Changing a minibinder against a YprB ribonuclease H-like domain-containing protein

The target is a YprB ribonuclease H-like domain-containing protein from the Patescibacteria group.

Target sequence: MLHPVVFDIETQFIFQEVKNDIKKLKVSVVGTYDYGTDQYICYEESQLPKLFEKFEHAGELIGFNSNKFDLPVLAPYYVGDITQFRSFDIMQEVEKMLGHRISLDDLAKATLGTKKSGHGLDAIDWYRKGEMEKLKKYCLMDVKITKEIYDYGKKYGRLFYMSPYGKREIVVKFKRDIAPPAAVSLSLPF

Starting binder sequence: DEEEERELKALAEELIAELERELKGFPFGKEVIELASKLKEAYEEGDIEALAVIINKVMFYIYRK

In silico complex, binder last:
């Protein structure tokens, strides 16, 4: 069985600095959680070949707004076709149910009681100042929160958010019973 | 420079359309209402400096986690 990988990226630039071309934002770090190894790993730009090796052996990639943001930012680094990775975007699934987007922080606060600190702009500043430990810690914090939201939604079939009218439930279908045929499960060499 | 202004205006049109689609599903979303209003105003007035500032805020909104 191939296991999922949760991931989250941070970038070197903001959209204004690259004339709004998402493919030019460039990666500073990519945080991952691998369900197969139960390990968190944070990759720097120079280590992206190792990241893509992990992605190529993952059952699916789990992210938050990752179809619109993270994967397009990573695409220039990948020799193959990044759209061939099986991708599960939690924001996209939630947006299908709500009719509008909602932030990871809003979901985490209402669902997990977790308060997220820091912002994406802080991450760019840390990268530029060479504060790589702060950057990696921030990135892996978001990976952990994304993983916990996924686990909660998979276990309970619902997430929560805070509306102007109080706490609201979002019905989600994260639990998938589609497994590869057992007779064809080849772990190596992919 | 003139090419950059055309690109900003074209991007603004795309972003206006995207925010209007979200407002149909979220008509009381204060942040989306404010972003769409400011973006349309800057676009209609032709204020390129204001347009660049509001586009940056809208891009952050669309691509944030």
């Amino acid at each position: 069985m191939l296991h999922p990988v949760v991931f989250d990226i941070e970038t070197q630039f903001i959209f204004q600095e690259v004339k709004n071309d998402i493919k030019k934002l460039k990666v500073s770090v990519v945080g991952t959680y691998d369900y197969g190894t139960d390990q968190y790993i944070c990759y720097e730009e120079s280590q992206l070949p190792k990241l893509f090796e992990k992605f190529e052996h993952a059952g699916e990639l789990i992210g938050f707004n990752s179809n619109k943001f993270d994967l397009p930012v990573l695409a220039p680094y990948y020799v193959g076709d990044i759209t061939q990775f099986r991708s599960f975007d939690i924001m996209q699934e939630v947006e299908k149910m709500l009719g509008h987007r909602i932030s990871l922080d809003d979901l985490a606060k209402a669902t997990l009681g977790t308060k997220k600190s820091g912002h994406g702009l802080d991450a760019i500043d840390w990268y530029r100042k060479g504060e790589m430990e702060k950057l990696k810690k921030y990135c892996l914090m978001d990976v952990k929160i994304t993983k916990e939201i996924y686990d909660y939604g998979k276990k309970y079939g619902r997430l929560f958010y805070m509306s102007p009218y109080g706490k609201r439930e979002i019905v989600v279908k994260f639990k998938r019973d589609i497994a590869p045929p057992a007779a064809v499960s080849l772990s190596l060499p992919f | 420079d003139e090419e950059e202004e055309r690109e900003l205006k074209a991007l603004a049109e795309e972003l206006i359309a995207e925010l209007e689609r979200e407002l149909k599903g979220f008509p009381f979303g204060k942040e989306v209402i404010e972003l769409a209003s400011k973006l349309k105003e800057a676009y209609e007035e032709g204020d390129i400096e204001a347009l660049a500032v509001i586009i940056n805020k809208v891009m952050f909104y669309i691509y944030r986690k």

All structures and binding effects described here are computed rather than measured.

Let's talk about L11S, I62V, Y63V and K65I, made together on the starting binder, our baseline. They are predicted to hurt binding badly, and the binder cannot be placed reliably. In the baseline, binder Leu11 rests on target Asn20, binder Ile62 on target Arg101, and binder Tyr63 among target Phe15, Ile22, Lys68 and Phe69. Binder Lys65 forms salt bridges with target Asp8 and Asp70. Smaller side chains and a lost charge plausibly explain the drop, but no single change can be blamed.

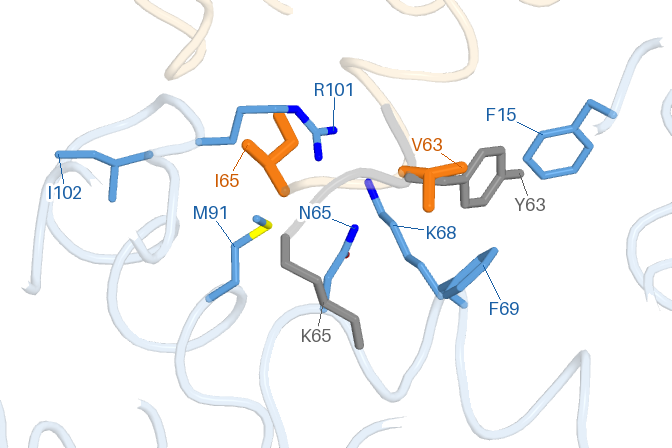
K65I and Y63V are overlaid on the baseline pose, with old side chains gray, new ones orange, and target residues, including Phe15, Lys68 and Phe69, blue. Each close-up shows one of several predicted models, with close polar atoms joined by dashes; the text follows the consensus of the predictions, so the two can differ.

Predicted engagement of the target by the E22I design wanes sharply. Binder Glu22, in the first helix, lies against target His100 and Arg101, pairing with the arginine's charge and hydrogen bonding to its backbone. An isoleucine side chain can make neither polar interaction, which may be why no dependable complex emerges.

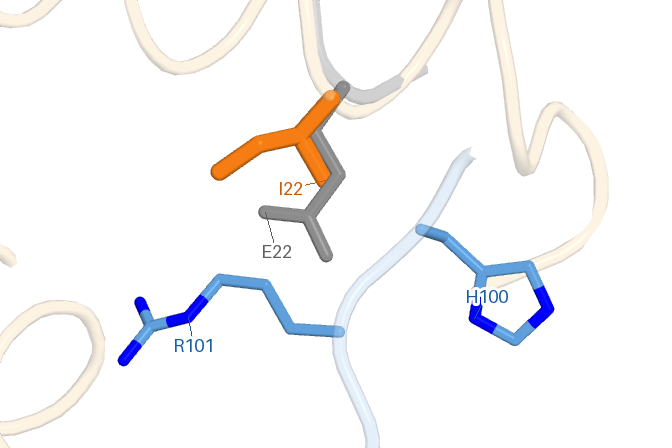
E22I is shown beside target His100 and Arg101.

For E7R, F26D, E31K and N56Q together, the computed call is weaker binding than the baseline. Binder positions 7 and 31 make no lasting target contact before or after. Binder residue 26 still meets target His100, binder residue 56 still meets target Gln16, and binder Met59 gains contact with target Asn20. These contacts do not explain the loss.

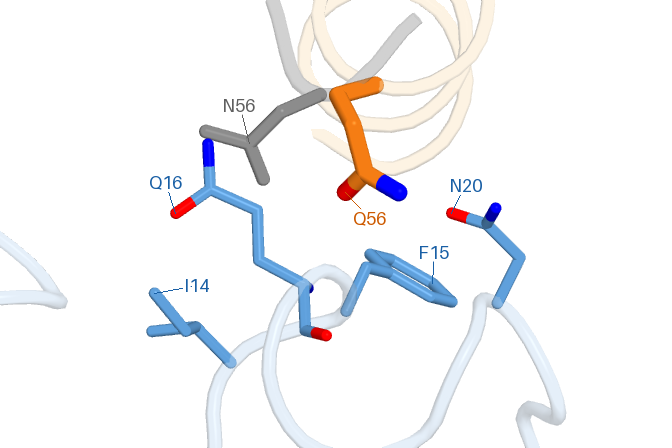
N56Q is shown with target Ile14, Phe15, Gln16 and Asn20.

In the predictions, I55E appears to compromise binding severely, leaving the binder's placement uncertain. Binder Ile55, in the third helix, only grazes target Asn20. It may instead support the binder's own hydrophobic packing, where a charge would be costly.

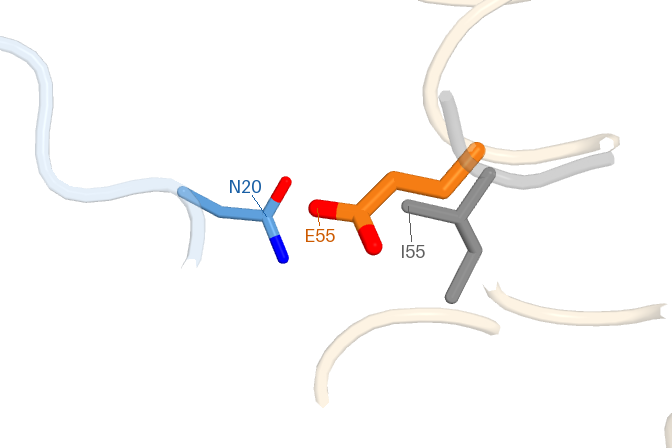
I55E is overlaid on the baseline pose near target Asn20.

Let's turn to E4R, L8W, I62S and Y63V. Together they greatly hurt predicted binding, and no trustworthy bound arrangement is found. Binder Glu4 pairs with target Lys19 in the baseline, and an arginine could repel it. Binder Leu8, which just brushes target Asn20, becomes much bulkier. Binder residues 62 and 63 shrink, offering less surface to target Arg101 and the patch around target Phe69, respectively. Any of these could contribute.

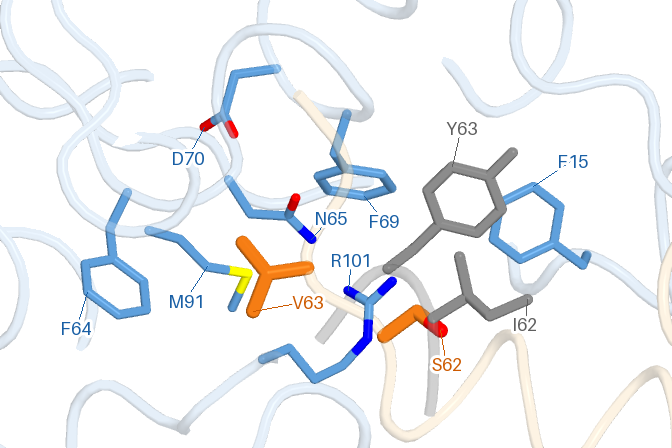
Y63V and I62S are overlaid on the baseline pose near target Phe15, Asn65, Phe69 and Arg101.

Modelled engagement by the Y61F design wanes. The binder's ring still leans on target Arg101 without its hydroxyl. However, binder Glu18 loses its salt bridge to that arginine, while binder Glu22 leaves target His100 and sits near the like charge of target Glu95. The cost may therefore be indirect.

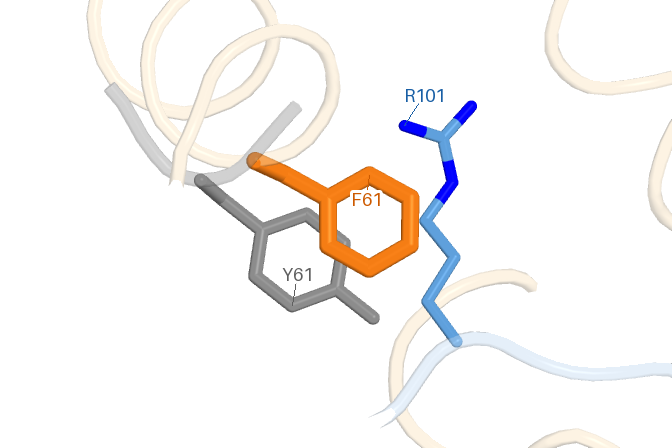
Y61F is shown against target Arg101.

For R64G, the computed call is improved binding, and this design becomes the baseline. Binder residue 64, in the tail after the third helix, hydrogen bonds through its backbone to target Asn65 either way, so the contacts offer no explanation. Glycine may let the tail settle more easily, or shedding a positive charge may suit a site containing several basic residues.

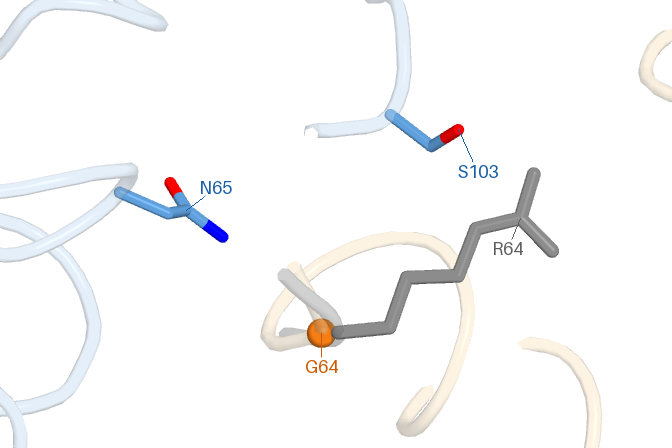
R64G is shown with target Asn65 and Ser103.

By the calculations, L11F appears to compromise binding relative to the new baseline. Both side chains reach from the binder's first helix to target Asn20, and binder Asn56 even gains a hydrogen bond to the backbone of target Gln16. The cause is unclear, though a rigid ring may fit this polar spot less comfortably.

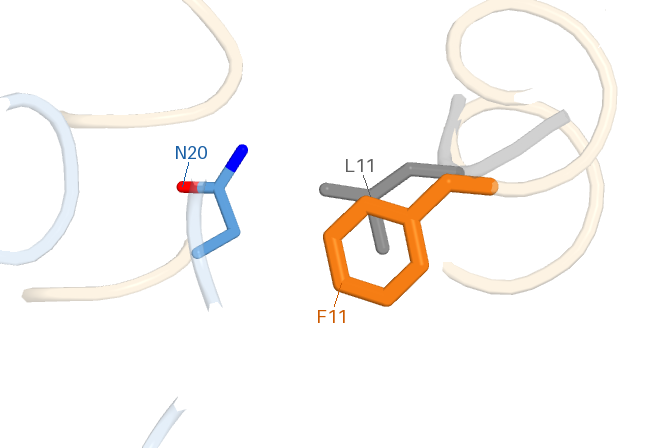
L11F is shown next to target Asn20.

Let's talk about I55Q. It is predicted to hurt binding. Glutamine at binder position 55 skims target Asn20 just as isoleucine does. Since a neutral polar residue costs something and charged glutamate costs more, the position probably prefers a hydrophobic side chain.

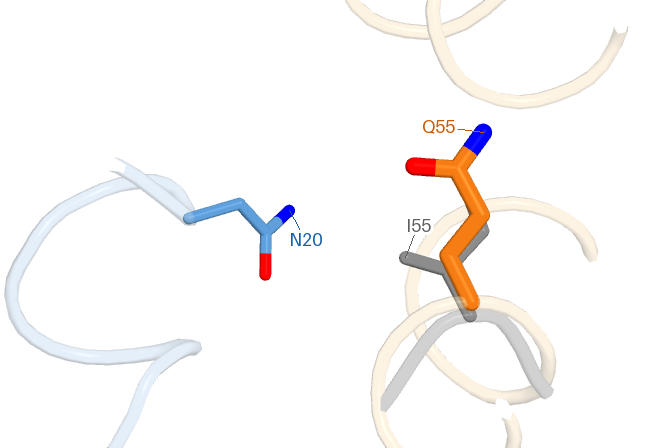
I55Q is shown near target Asn20.

Expected engagement of the target by the I62Q design declines. Binder residue 62 keeps its backbone hydrogen bonds to target Asn65 and Arg101, but trades packing on Arg101 for packing and a hydrogen bond with target Lys68. Meanwhile, binder Glu22 loses its salt bridge to target Arg101 and lies near target Glu95. The new bond apparently does not repay those costs.

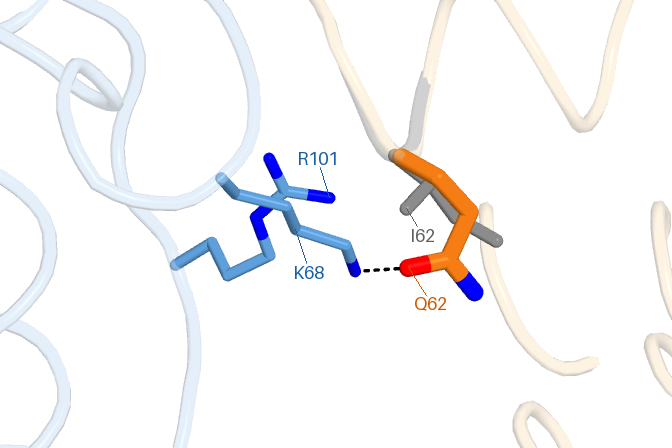
I62Q is shown with target Lys68 and Arg101.

For N56E, the prediction is stronger binding, so the change joins R64G in the baseline. Binder Asn56 simply rests on target Gln16. Glutamate lies against target Ile14 and Phe15 and hydrogen bonds to the backbone of target Phe15 and Gln16. A carboxylate is a good acceptor for backbone NH groups, which likely outweighs binder Phe60 losing touch with target Ile14.

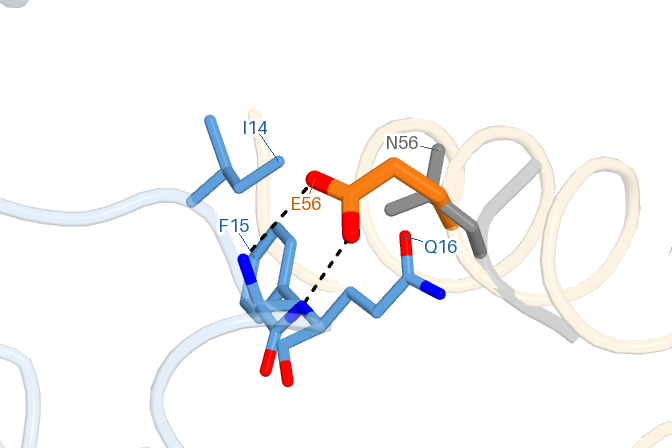
N56E is shown beside target Ile14, Phe15 and Gln16.

As modelled, E22Q appears roughly neutral and is not kept. Binder Gln22 retains the packing on target His100 and Arg101 and the bond to the latter's backbone, adding a hydrogen bond to target Glu95. Binder Arg21 pairs with target Glu95 but sits near the like charge of target Lys68. Binder Glu18 loses its bridge to that lysine and approaches target Glu95. Gains and losses seem to cancel.

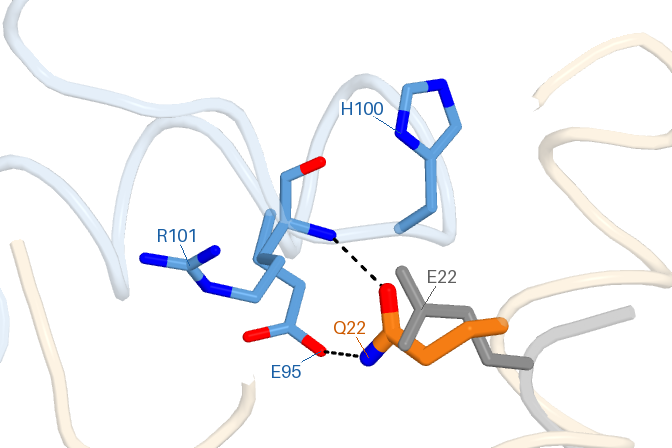
E22Q is shown with target Glu95, His100 and Arg101.

Let's consider Y63W. It hurts predicted binding severely. At the end of the binder's third helix, tryptophan keeps tyrosine's contacts with target Phe15, Asn65, Lys68 and Phe69 but misses target Ile22. Binder Glu22 loses its bond to the backbone of target Arg101, while binder Phe28 now meets target Pro164. The larger ring may fit poorly and shift the binder.

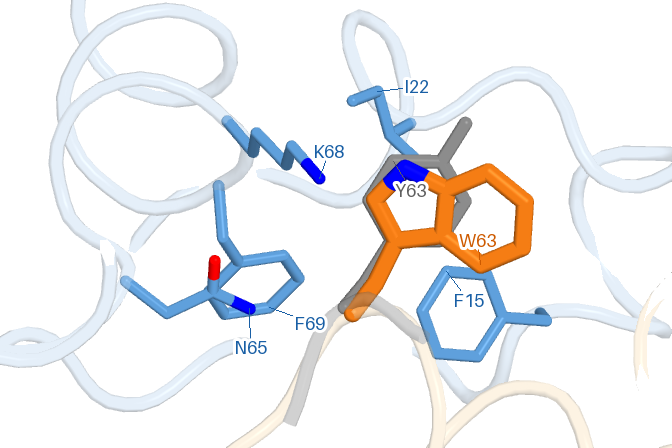
Y63W is shown among target Phe15, Ile22, Asn65, Lys68 and Phe69.

With G25D, E56W, M59Q and K65D, computed engagement falls steeply, and no reliable complex is obtained. K65D puts a negative charge where the binder's lysine pairs with target Asp8 and Asp70, and E56W removes the carboxylate that bonds to the target's backbone. Binder Met59, on target Phe15 and Asn20, turns polar, and binder Gly25 gains a side chain near target Gly99 and His100. Charge repulsion is a plausible cause, but the effects cannot be separated.

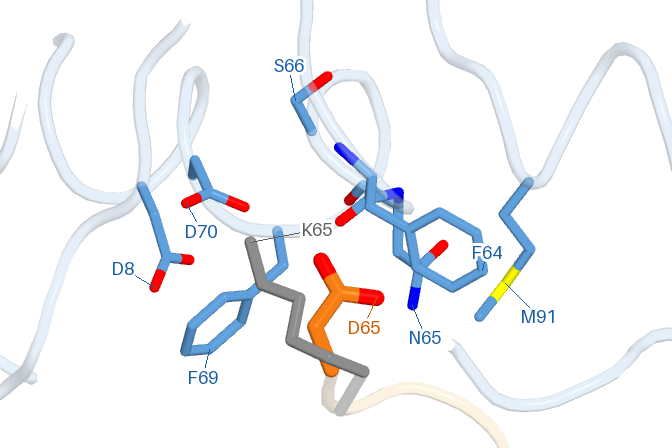
K65D is overlaid on the baseline pose near target Asp8, Phe64 and Asp70.

For E7R, E22Q, F26D and E34S, the computed call is improved binding, and all four enter the baseline. Unlike the glutamate it replaces, binder Arg7 reaches the target, lying along Lys19 and hydrogen bonding to its backbone and to target Asn20. Binder Gln22 again bonds to target Glu95, binder residue 26 stays on target His100, and binder residue 34 still has no stable target contact. Binder Gly64 gains a backbone bond to target Arg101, while binder Glu18 loses its bridge to target Lys68. Credit belongs to the combination, since E22Q alone is about neutral and E7R and F26D also appear in an earlier design predicted to be weaker.

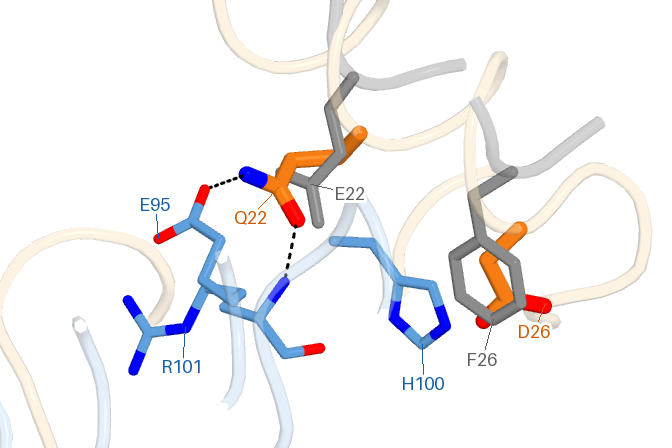
E22Q and F26D are shown with target Glu95, His100 and Arg101.

In the predictions, K24R appears about neutral, so the baseline stands. Neither side chain at this position in the binder's first helix holds on to the target, and the charge is conserved. Binder Phe60 loses contact with target Leu121 at no evident cost.

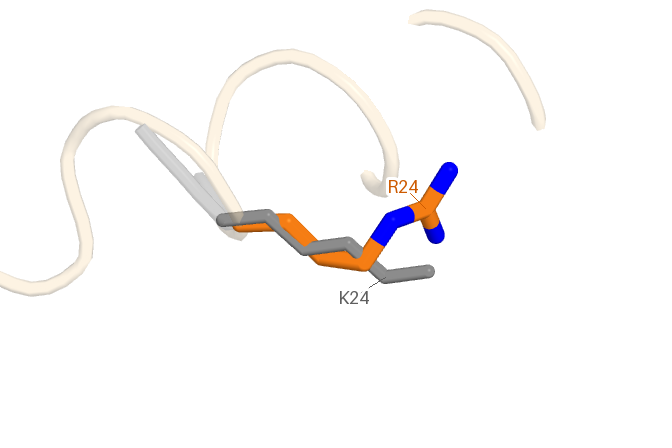
K24R is shown with no target residue close enough to draw.

Let's talk about I62R. It leaves predicted binding about the same and is not adopted. Binder residue 62 keeps its backbone bond to target Asn65 and adds one to target Arg101, and binder Glu18 no longer sits close to target Glu95. The position seems to work mainly through its backbone here, although glutamine's result on an earlier baseline warns against assuming that any side chain will do.

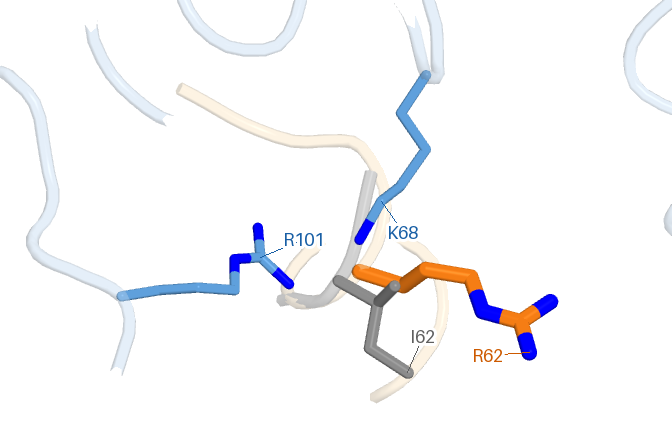
I62R is shown near target Lys68 and Arg101.

The best design carries E7R, E22Q, F26D, E34S, N56E and R64G, and is predicted to bind far better than the start.

Final sequence: DEEEERRLKALAEELIAELERQLKGDPFGKEVISLASKLKEAYEEGDIEALAVIIEKVMFYIYGK

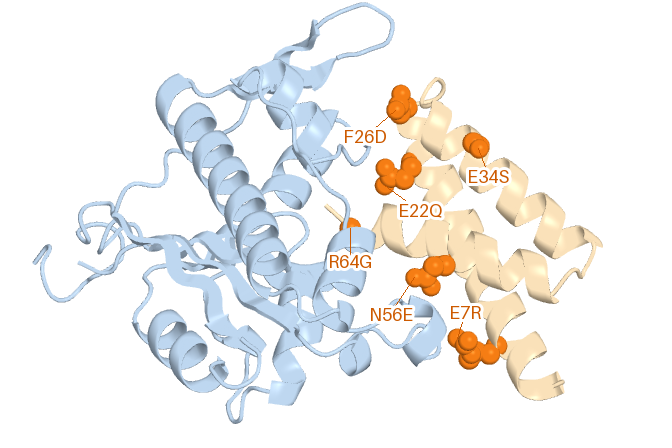
The final complex shows the target in pale blue and the binder in pale orange, with changed side chains as orange spheres.

The predictions favor an interface built around the binder's third helix and tail. Binder position 56 does best with glutamate, facing the backbone of target Phe15 and Gln16. Binder position 63 prefers tyrosine against target Phe15, Ile22, Lys68 and Phe69, with binder Met59 and Phe60 also covering target Phe15. The binder likewise does better with hydrophobic isoleucine at 55, tyrosine at 61 and glycine at 64. Its Lys65 complements target Asp8 and Asp70, though it is never changed alone.

On the binder's first helix, the predictions favor glutamine or glutamate at 22 to bond with the backbone of target Arg101, and leucine at 11 against target Asn20. Binder Arg7, reaching target Lys19 and Asn20, is supported only as part of a combination. They argue against giving the binder isoleucine at 22, a polar residue at 55, glutamine at 62, phenylalanine at 11 or 61, or tryptophan at 63.